Fitting a nanobody to a DUF4440 domain-containing protein

This site on a DUF4440 domain-containing protein from Alphaproteobacteria mixes charged side chains, nonpolar surface and exposed loop backbone. A binder has to cover the nonpolar parts while compensating the polar groups for the water it displaces. Every structure and verdict here comes from computation, with no affinity measured.

Target sequence: MSVDIRPAILEMEQRRCAAMLSNDTRMLEQLLDTRLRFHHATGAVDDKPAYLTKMAAGRIAYVSISWTEEVVTELGKDAAVLTGRMATNVRVDGTEKHLDNRVCEVWSAQSGTWQLVVFQSTPVIQA

Starting nanobody (VHH): EVQLVESGGGLVQPGRSLTLSCAASGFTINYFVLGWYRQAPGKQRELVAAIGYLFTHYADSVKGRFTISRDNAKNSIYLQMNSLRPEDTALYYCAAVNLLSLEEYWGQGTQVTVSS

Predicted complex (target, then binder):
Amino acid sequence: MSVDIRPAILEMEQRRCAAMLSNDTRMLEQLLDTRLRFHHATGAVDDKPAYLTKMAAGRIAYVSISWTEEVVTELGKDAAVLTGRMATNVRVDGTEKHLDNRVCEVWSAQSGTWQLVVFQSTPVIQA
Amino acid sequence: EVQLVESGGGLVQPGRSLTLSCAASGFTINYFVLGWYRQAPGKQRELVAAIGYLFTHYADSVKGRFTISRDNAKNSIYLQMNSLRPEDTALYYCAAVNLLSLEEYWGQGTQVTVSS
């Protein structure tokens, strides 16, 4: 029996969040798949070069990130889905935002390490 | 050569505590997710607890009773097992996965028996 992949996916996501908070675009380059589709809560979609360019230019600056409700679903040996709830304080093009989203992430090991392929978020309606 | 060596197993009475240790050699644990797995007779091997650089994870059955920890200076991880129950009786294995290559490594196991 092989190791359970769930802890590896959770560790990779925590590393992605740490890289976002520190604006570590070199680490993000390693964690993001070349096929990346990053679906922002607004409906805008970035590919990997566009997302990394925005981060490098300081157009997206993460202040805090918290995760709850994490569930990892294994889809065979080289793919996994991570779902849960992600709350962020972020500054986008100079505007401060507080986001509270349910997220769906697709991770792939096809490159030889786990990389994020899809990020999708759905805002939790503010009470 | 990568090796994982478990120690600290034994026979204990219900309600008591035990600490398992896993010493890694041949690699530094920085880029690995390490974990404790257990297999009771006639059961499938199951994840008990795991630790990465930035994250810990526990099986529901042990949450609140077991604590996983790491000591980077000793290149080791530990499992503190409190409030032990007969159902915790199993062979406990240390395992590691390299996050850069996804290679897996396993120890030989240490027996924990909880019995009156």
């Amino acid at each position: 029996m092989s190791v359970d992949i769930r802890p590896a996916i959770l560790e990779m996501e925590q590393r992605r969040c740490a890289a976002m908070l520190s604006n570590d675009t070199r680490m993000l380059e390693q964690l993001l798949d070349t096929r990346l589709r990053f679906h922002h809560a607004t409906g805008a979609v970035d590919d990997k070069p566009a997302y990394l360019t925005k981060m490098a230019a300081g157009r997206i600056a993460y202040v805090s990130i918290s995760w709850t409700e994490e569930v990892v679903t294994e889809l065979g040996k080289d793919a996994a889905v991570l779902t849960g709830r992600m709350a962020t304080n972020v500054r986008v093009d100079g505007t401060e935002k507080h986001l509270d989203n349910r997220v769906c992430e697709v991770w792939s090991a096809q490159s030889g390490t786990w990389q994020l392929v899809v990020f999708q978020s759905t805002p939790v309606i503010q009470a | 050569e990568v090796q994982l060596v478990e120690s600290g197993g034994g026979l204990v009475q219900p309600g008591r505590s035990l600490t398992l240790s896993c010493a890694a050699s041949g690699f530094t644990i920085n880029y690995f997710v390490l974990g404790w797995y257990r297999q009771a007779p006639g059961k499938q091997r199951e994840l008990v607890a795991a630790i990465g650089y930035l994250f810990t994870h526990y099986a529901d059955s042990v949450k609140g009773r077991f604590t996983i920890s790491r000591d980077n200076a000793k290149n080791s991880i530990y499992l503190q097992m409190n409030s032990l129950r007969p159902e915790d009786t199993a062979l406990y294995y240390c395992a590691a996965v390299n996050l850069l290559s996804l290679e897996e490594y396993w120890g030989q196991g240490t027996q924990v028996t909880v019995s009156s």

Residues are numbered sequentially along each chain, without an antibody numbering scheme. Each mutant carries one replacement in the binder and is compared with the parent sequence, meaning the best design so far.

Q: Is the predicted effect of p.Ser101Arg, in CDR3, on affinity positive, negative, or null?

A: Negative, and strongly so. Ser101 only grazes target Gly112. The arginine mutant cannot be placed reliably on the target, so there are no new contacts to interpret, though a long, charged side chain may be hard to accommodate here. Serine stays.

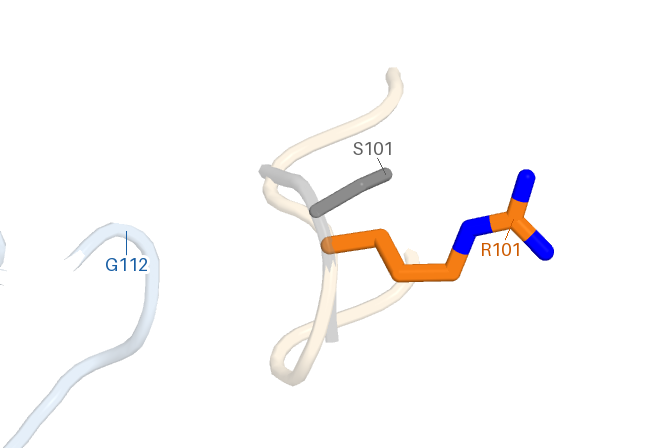
The p.Ser101Arg replacement near target Gly112, with the old side chain gray, the new one orange and the target blue. Throughout, dashed lines are the polar contacts of just the one model drawn; the description keeps to bonds found in a majority of the models.

Q: Any binding benefit from p.Tyr53Glu, in CDR2?

A: Yes, a predicted benefit. Glutamate keeps the backbone hydrogen bond that tyrosine makes to target Glu11 and adds a salt bridge with target Arg15. That attraction seems to outweigh the cost of bringing a second negative charge near Glu11. This mutant becomes the parent sequence.

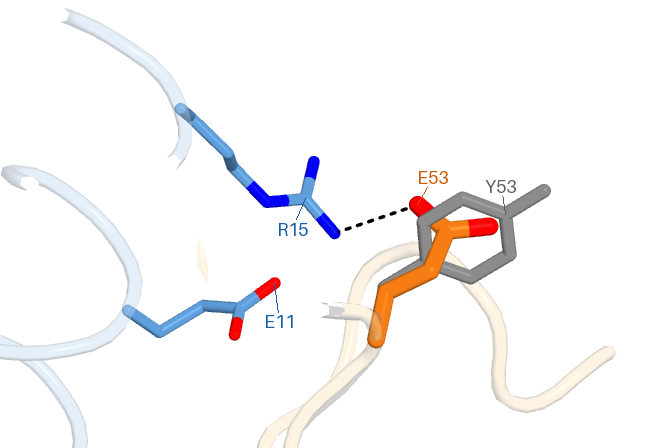
The p.Tyr53Glu replacement with target Glu11 and Arg15.

Q: Is p.Leu102Gly, in CDR3, likely to strengthen binding?

A: No, it is predicted to weaken it greatly. Leucine rests against target Gly112, Thr113 and Trp114, whereas glycine holds no lasting contact. Losing that nonpolar cover, and perhaps loosening the loop, probably costs far more than binder Val33 recovers by reaching target Ala8. Leucine is kept.

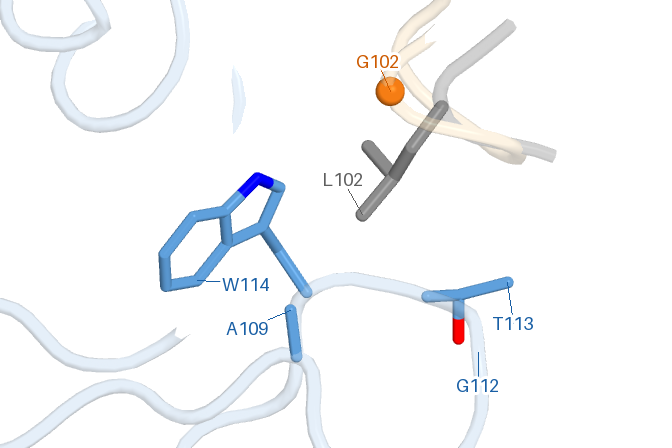
The p.Leu102Gly replacement with target Ala109, Gly112, Thr113 and Trp114.

Q: How does p.Asn30Ser, in CDR1, change binding to the target?

A: It leaves predicted binding about as it is. Both residues hydrogen-bond to target Arg15 through their backbone, which may be why the side chain matters little. The parent sequence is unchanged.

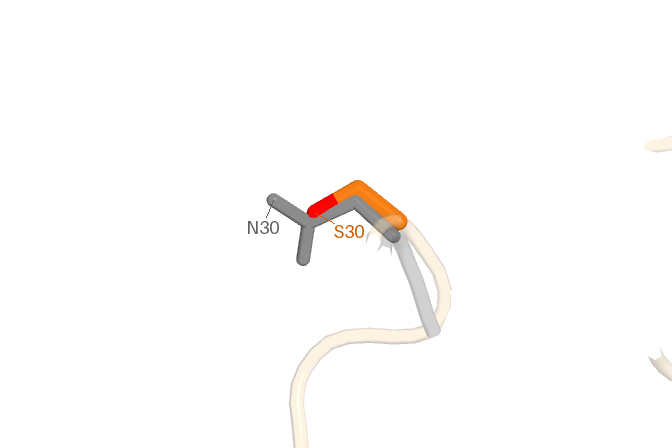
The p.Asn30Ser replacement, with no target residue close enough to draw.

Q: Suppose someone swaps in p.Leu102Phe, in CDR3. Would that be an upgrade for binding?

A: No, a predicted downgrade. The ring keeps target Trp114 and reaches Ala109, but gives up Gly112 and Thr113. Binder Val33 also gains target Ala8. Since glycine and phenylalanine both fall short, this target loop seems to prefer leucine's branched shape, which is retained.

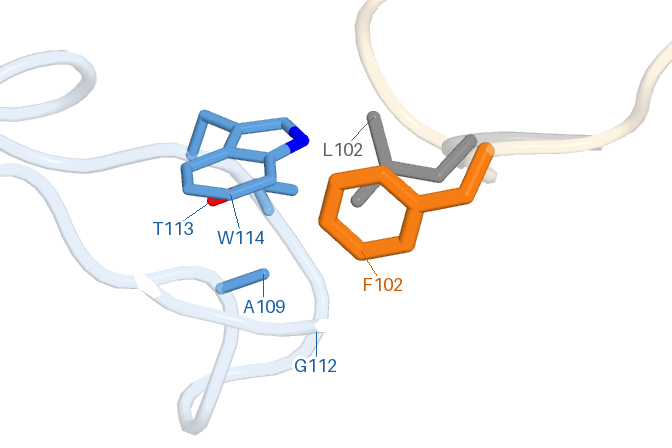
The p.Leu102Phe replacement with target Ala109, Gly112, Thr113 and Trp114.

Q: Is the effect of p.Tyr31Glu, in CDR1, on computed affinity positive, negative, or null?

A: Essentially null. Tyrosine skims target Arg15, while glutamate forms a salt bridge with it. The cost of stripping water from the carboxylate may cancel the gain, particularly as binder Glu53 already pairs with that arginine. The replacement is not carried forward.

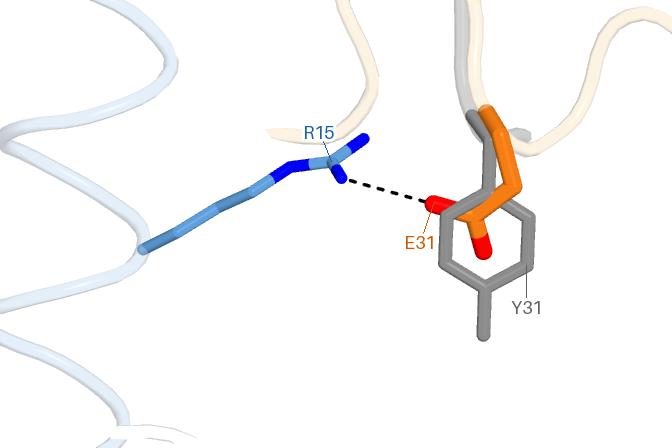
The p.Tyr31Glu replacement with target Arg15.

Q: Does binding gain anything from p.Val97Ser, in CDR3?

A: Nothing, and it is predicted to be a serious liability. Valine sits against target Val3, which the smaller, polar serine hardly reaches. Elsewhere, binder Leu102 gains target Ala109, and binder Asn30 loses its backbone hydrogen bond to target Arg15. The lost nonpolar pairing is the likeliest cause, and valine stays.

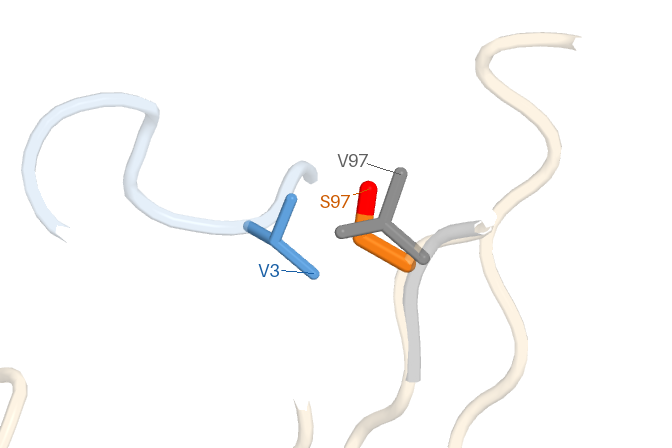
The p.Val97Ser replacement with target Val3.

Q: Is p.Ala50Ile, in CDR2, likely to tighten binding?

A: No, it is expected to weaken it sharply. Alanine's methyl group lies against target Pro7. With isoleucine, no trustworthy bound arrangement emerges, so crowding against the proline is only a plausible guess. Alanine remains.

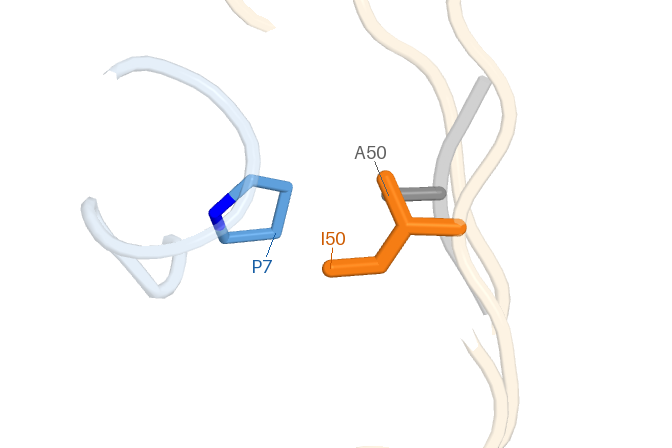
The p.Ala50Ile replacement with target Pro7.

Q: Briefly, what does p.Asn30Ala, in CDR1, do to binding?

A: It leaves modelled binding much the same. The backbone hydrogen bond to target Arg15 gives way to a glancing contact, suggesting that neither this bond nor the asparagine side chain contributes much. The parent sequence stands.

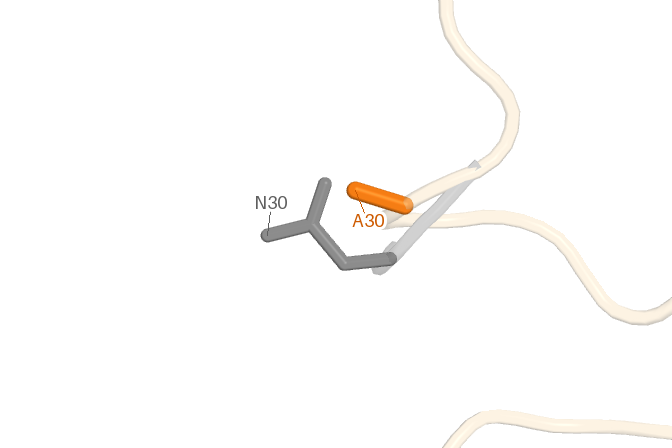
The p.Asn30Ala replacement, with no target residue near enough to show.

Q: Suppose p.Tyr31Asn goes into CDR1. Would that be an upgrade for binding?

A: Yes, a predicted upgrade. Tyrosine's faint contact with target Arg15 becomes a hydrogen bond. A neutral amide may succeed where glutamate makes no difference because it is cheaper to desolvate and adds no charge near binder Glu53. Asn31 enters the parent sequence.

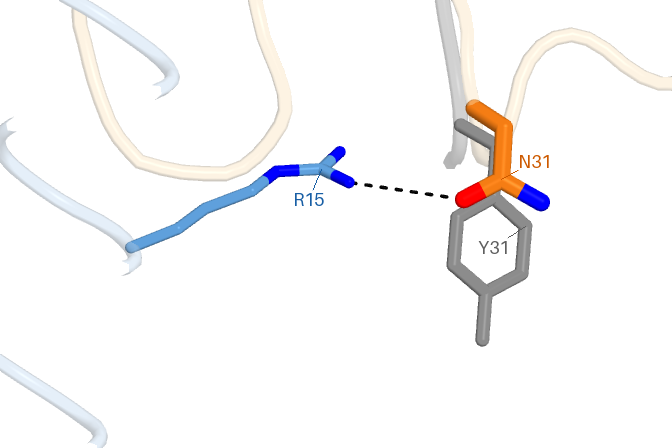
The p.Tyr31Asn replacement with target Arg15.

Q: Does p.Leu100Phe, in CDR3, have a positive, negative, or null effect on predicted affinity?

A: Positive. Leucine only brushes target Gly112 and Thr113, while phenylalanine settles against target Met12. Neighbouring binder Leu99 also gains contact with target Arg15. Aromatic rings pair well with methionine, which plausibly contributes to the gain. Phe100 is carried forward.

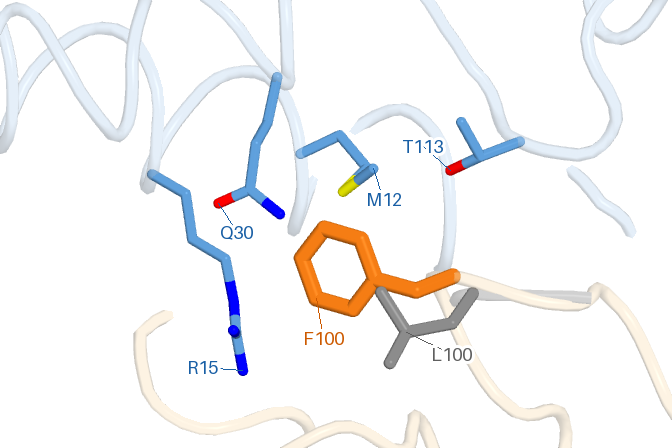
The p.Leu100Phe replacement with target Met12, Arg15, Gln30 and Thr113.

Q: Any binding benefit from p.Ala95Leu, at the base of CDR3?

A: None. It is a predicted liability. Leucine presses against target Val3, which alanine scarcely meets, but binder Tyr37 and Val97 lose their packing there, and binder Glu104 loses target Ser2. Although binder Leu99 gains target Glu11, the added bulk seems to displace more useful contacts than it supplies. Alanine stays.

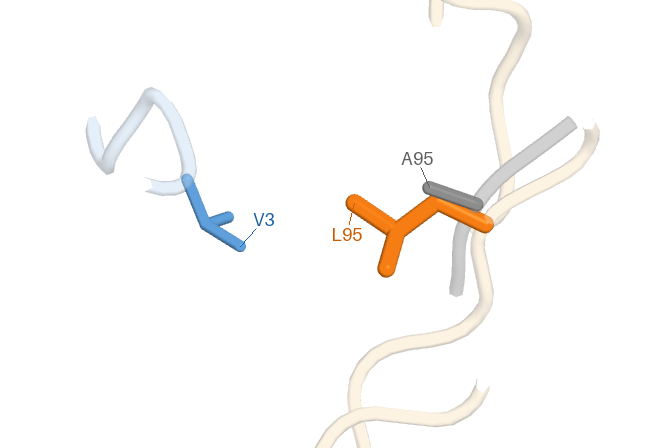
The p.Ala95Leu replacement with target Val3.

Q: Is p.Leu54Gln, in CDR2, likely to strengthen binding?

A: No, weaker binding is predicted. Leucine lies along target Gln14 and Arg15. Glutamine keeps Gln14 and the backbone hydrogen bond to target Glu11, but packs against Glu11 in place of Arg15. Binder Phe55 loses its own backbone bond to Glu11 and its Gln14 contact while gaining target Pro7, and binder Leu99 picks up Glu11. Leucine may help seat this loop on the helix, and it is retained.

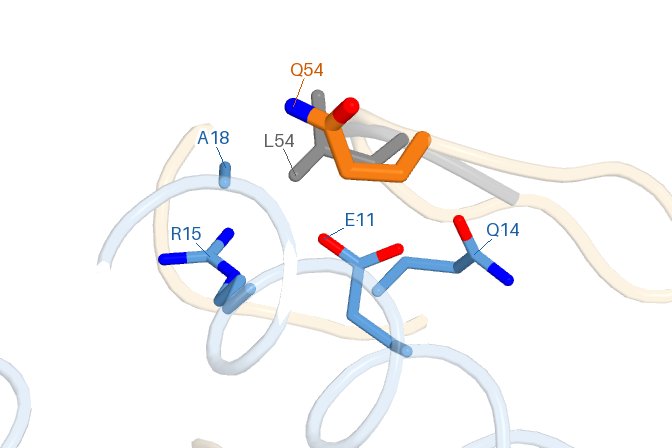
The p.Leu54Gln replacement with target Glu11, Gln14, Arg15 and Ala18.

Q: In short, how does p.Phe55Thr, in CDR2, change binding?

A: It boosts predicted binding. Phenylalanine covers target Leu10, Glu11 and Gln14, with a backbone hydrogen bond to Glu11. Threonine gives up Leu10, keeps the rest and adds a side-chain hydrogen bond to Glu11, while binder His57 comes to rest on target Pro7. A hydroxyl probably suits the carboxylate better than a nonpolar ring does. Thr55 joins the parent sequence.

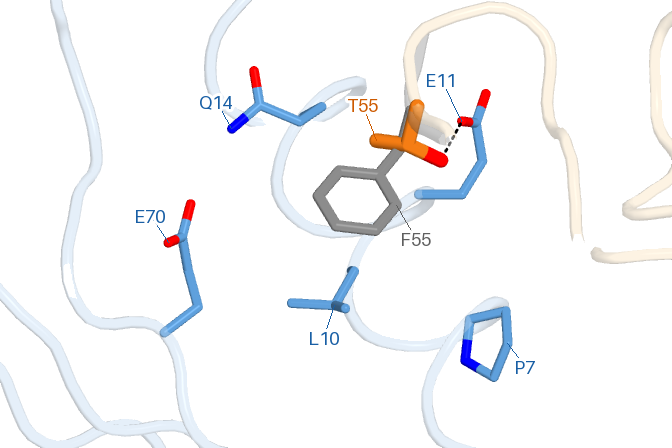
The p.Phe55Thr replacement with target Pro7, Leu10, Glu11, Gln14 and Glu70.

Q: Suppose someone swaps in p.Ser101Thr, in CDR3. Would binding be upgraded?

A: No, the prediction is more of a wash. Both small hydroxyl side chains only graze target Gly112, so the extra methyl group apparently finds little to do. Serine stays.

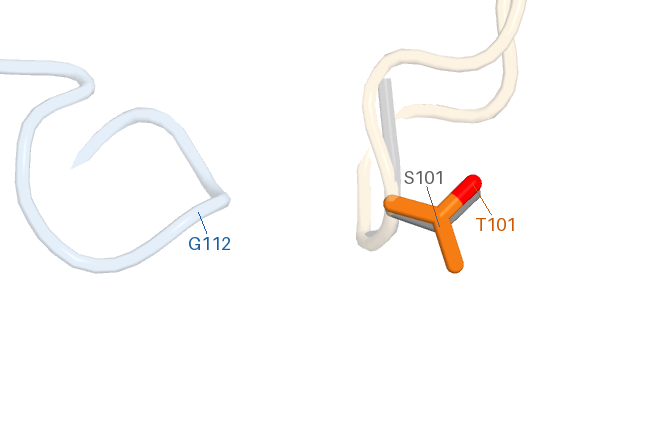
The p.Ser101Thr replacement with target Gly112.

The best design overall combines p.Tyr31Asn, p.Tyr53Glu, p.Phe55Thr and p.Leu100Phe. It ranks far above the starting nanobody, and its interface is predicted with confidence.

Final sequence: EVQLVESGGGLVQPGRSLTLSCAASGFTINNFVLGWYRQAPGKQRELVAAIGELTTHYADSVKGRFTISRDNAKNSIYLQMNSLRPEDTALYYCAAVNLFSLEEYWGQGTQVTVSS

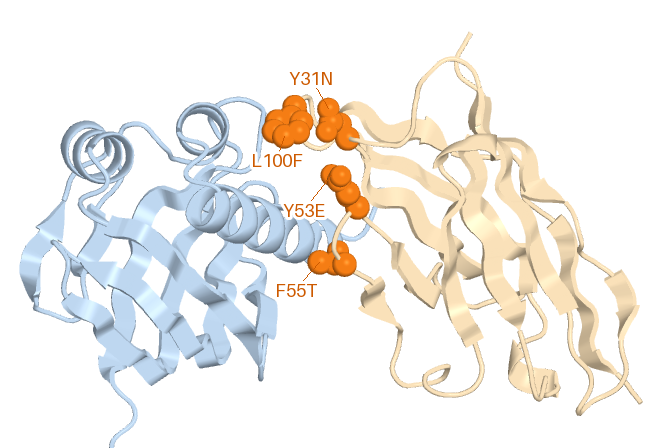
The whole final complex, with the target pale blue, the binder pale orange and the side chains that differ from the start as orange spheres.

What does this target want from a binder? Around target Glu11 and Arg15, the predictions favor well-placed polar partners: a neutral amide at binder position 31, a carboxylate at 53 and a small hydroxyl side chain at 55, with nonpolar Leu54 alongside.

Elsewhere they favor nonpolar side chains of a fitting size. Binder Val97, Tyr37 and Trp106 gather around target Val3, whose backbone hydrogen-bonds to binder Glu104. Binder Val33, Leu47 and Ala50 meet target Pro7. Binder Leu99 and Phe100 cover target Met12, and binder Leu102 fits the target loop from Gly112 to Trp114.

The predictions disfavor extra bulk at binder positions 50 and 95, polar replacements at 54 and 97, glycine or phenylalanine at 102, and arginine at 101. They are largely indifferent to serine or alanine at 30 and threonine at 101.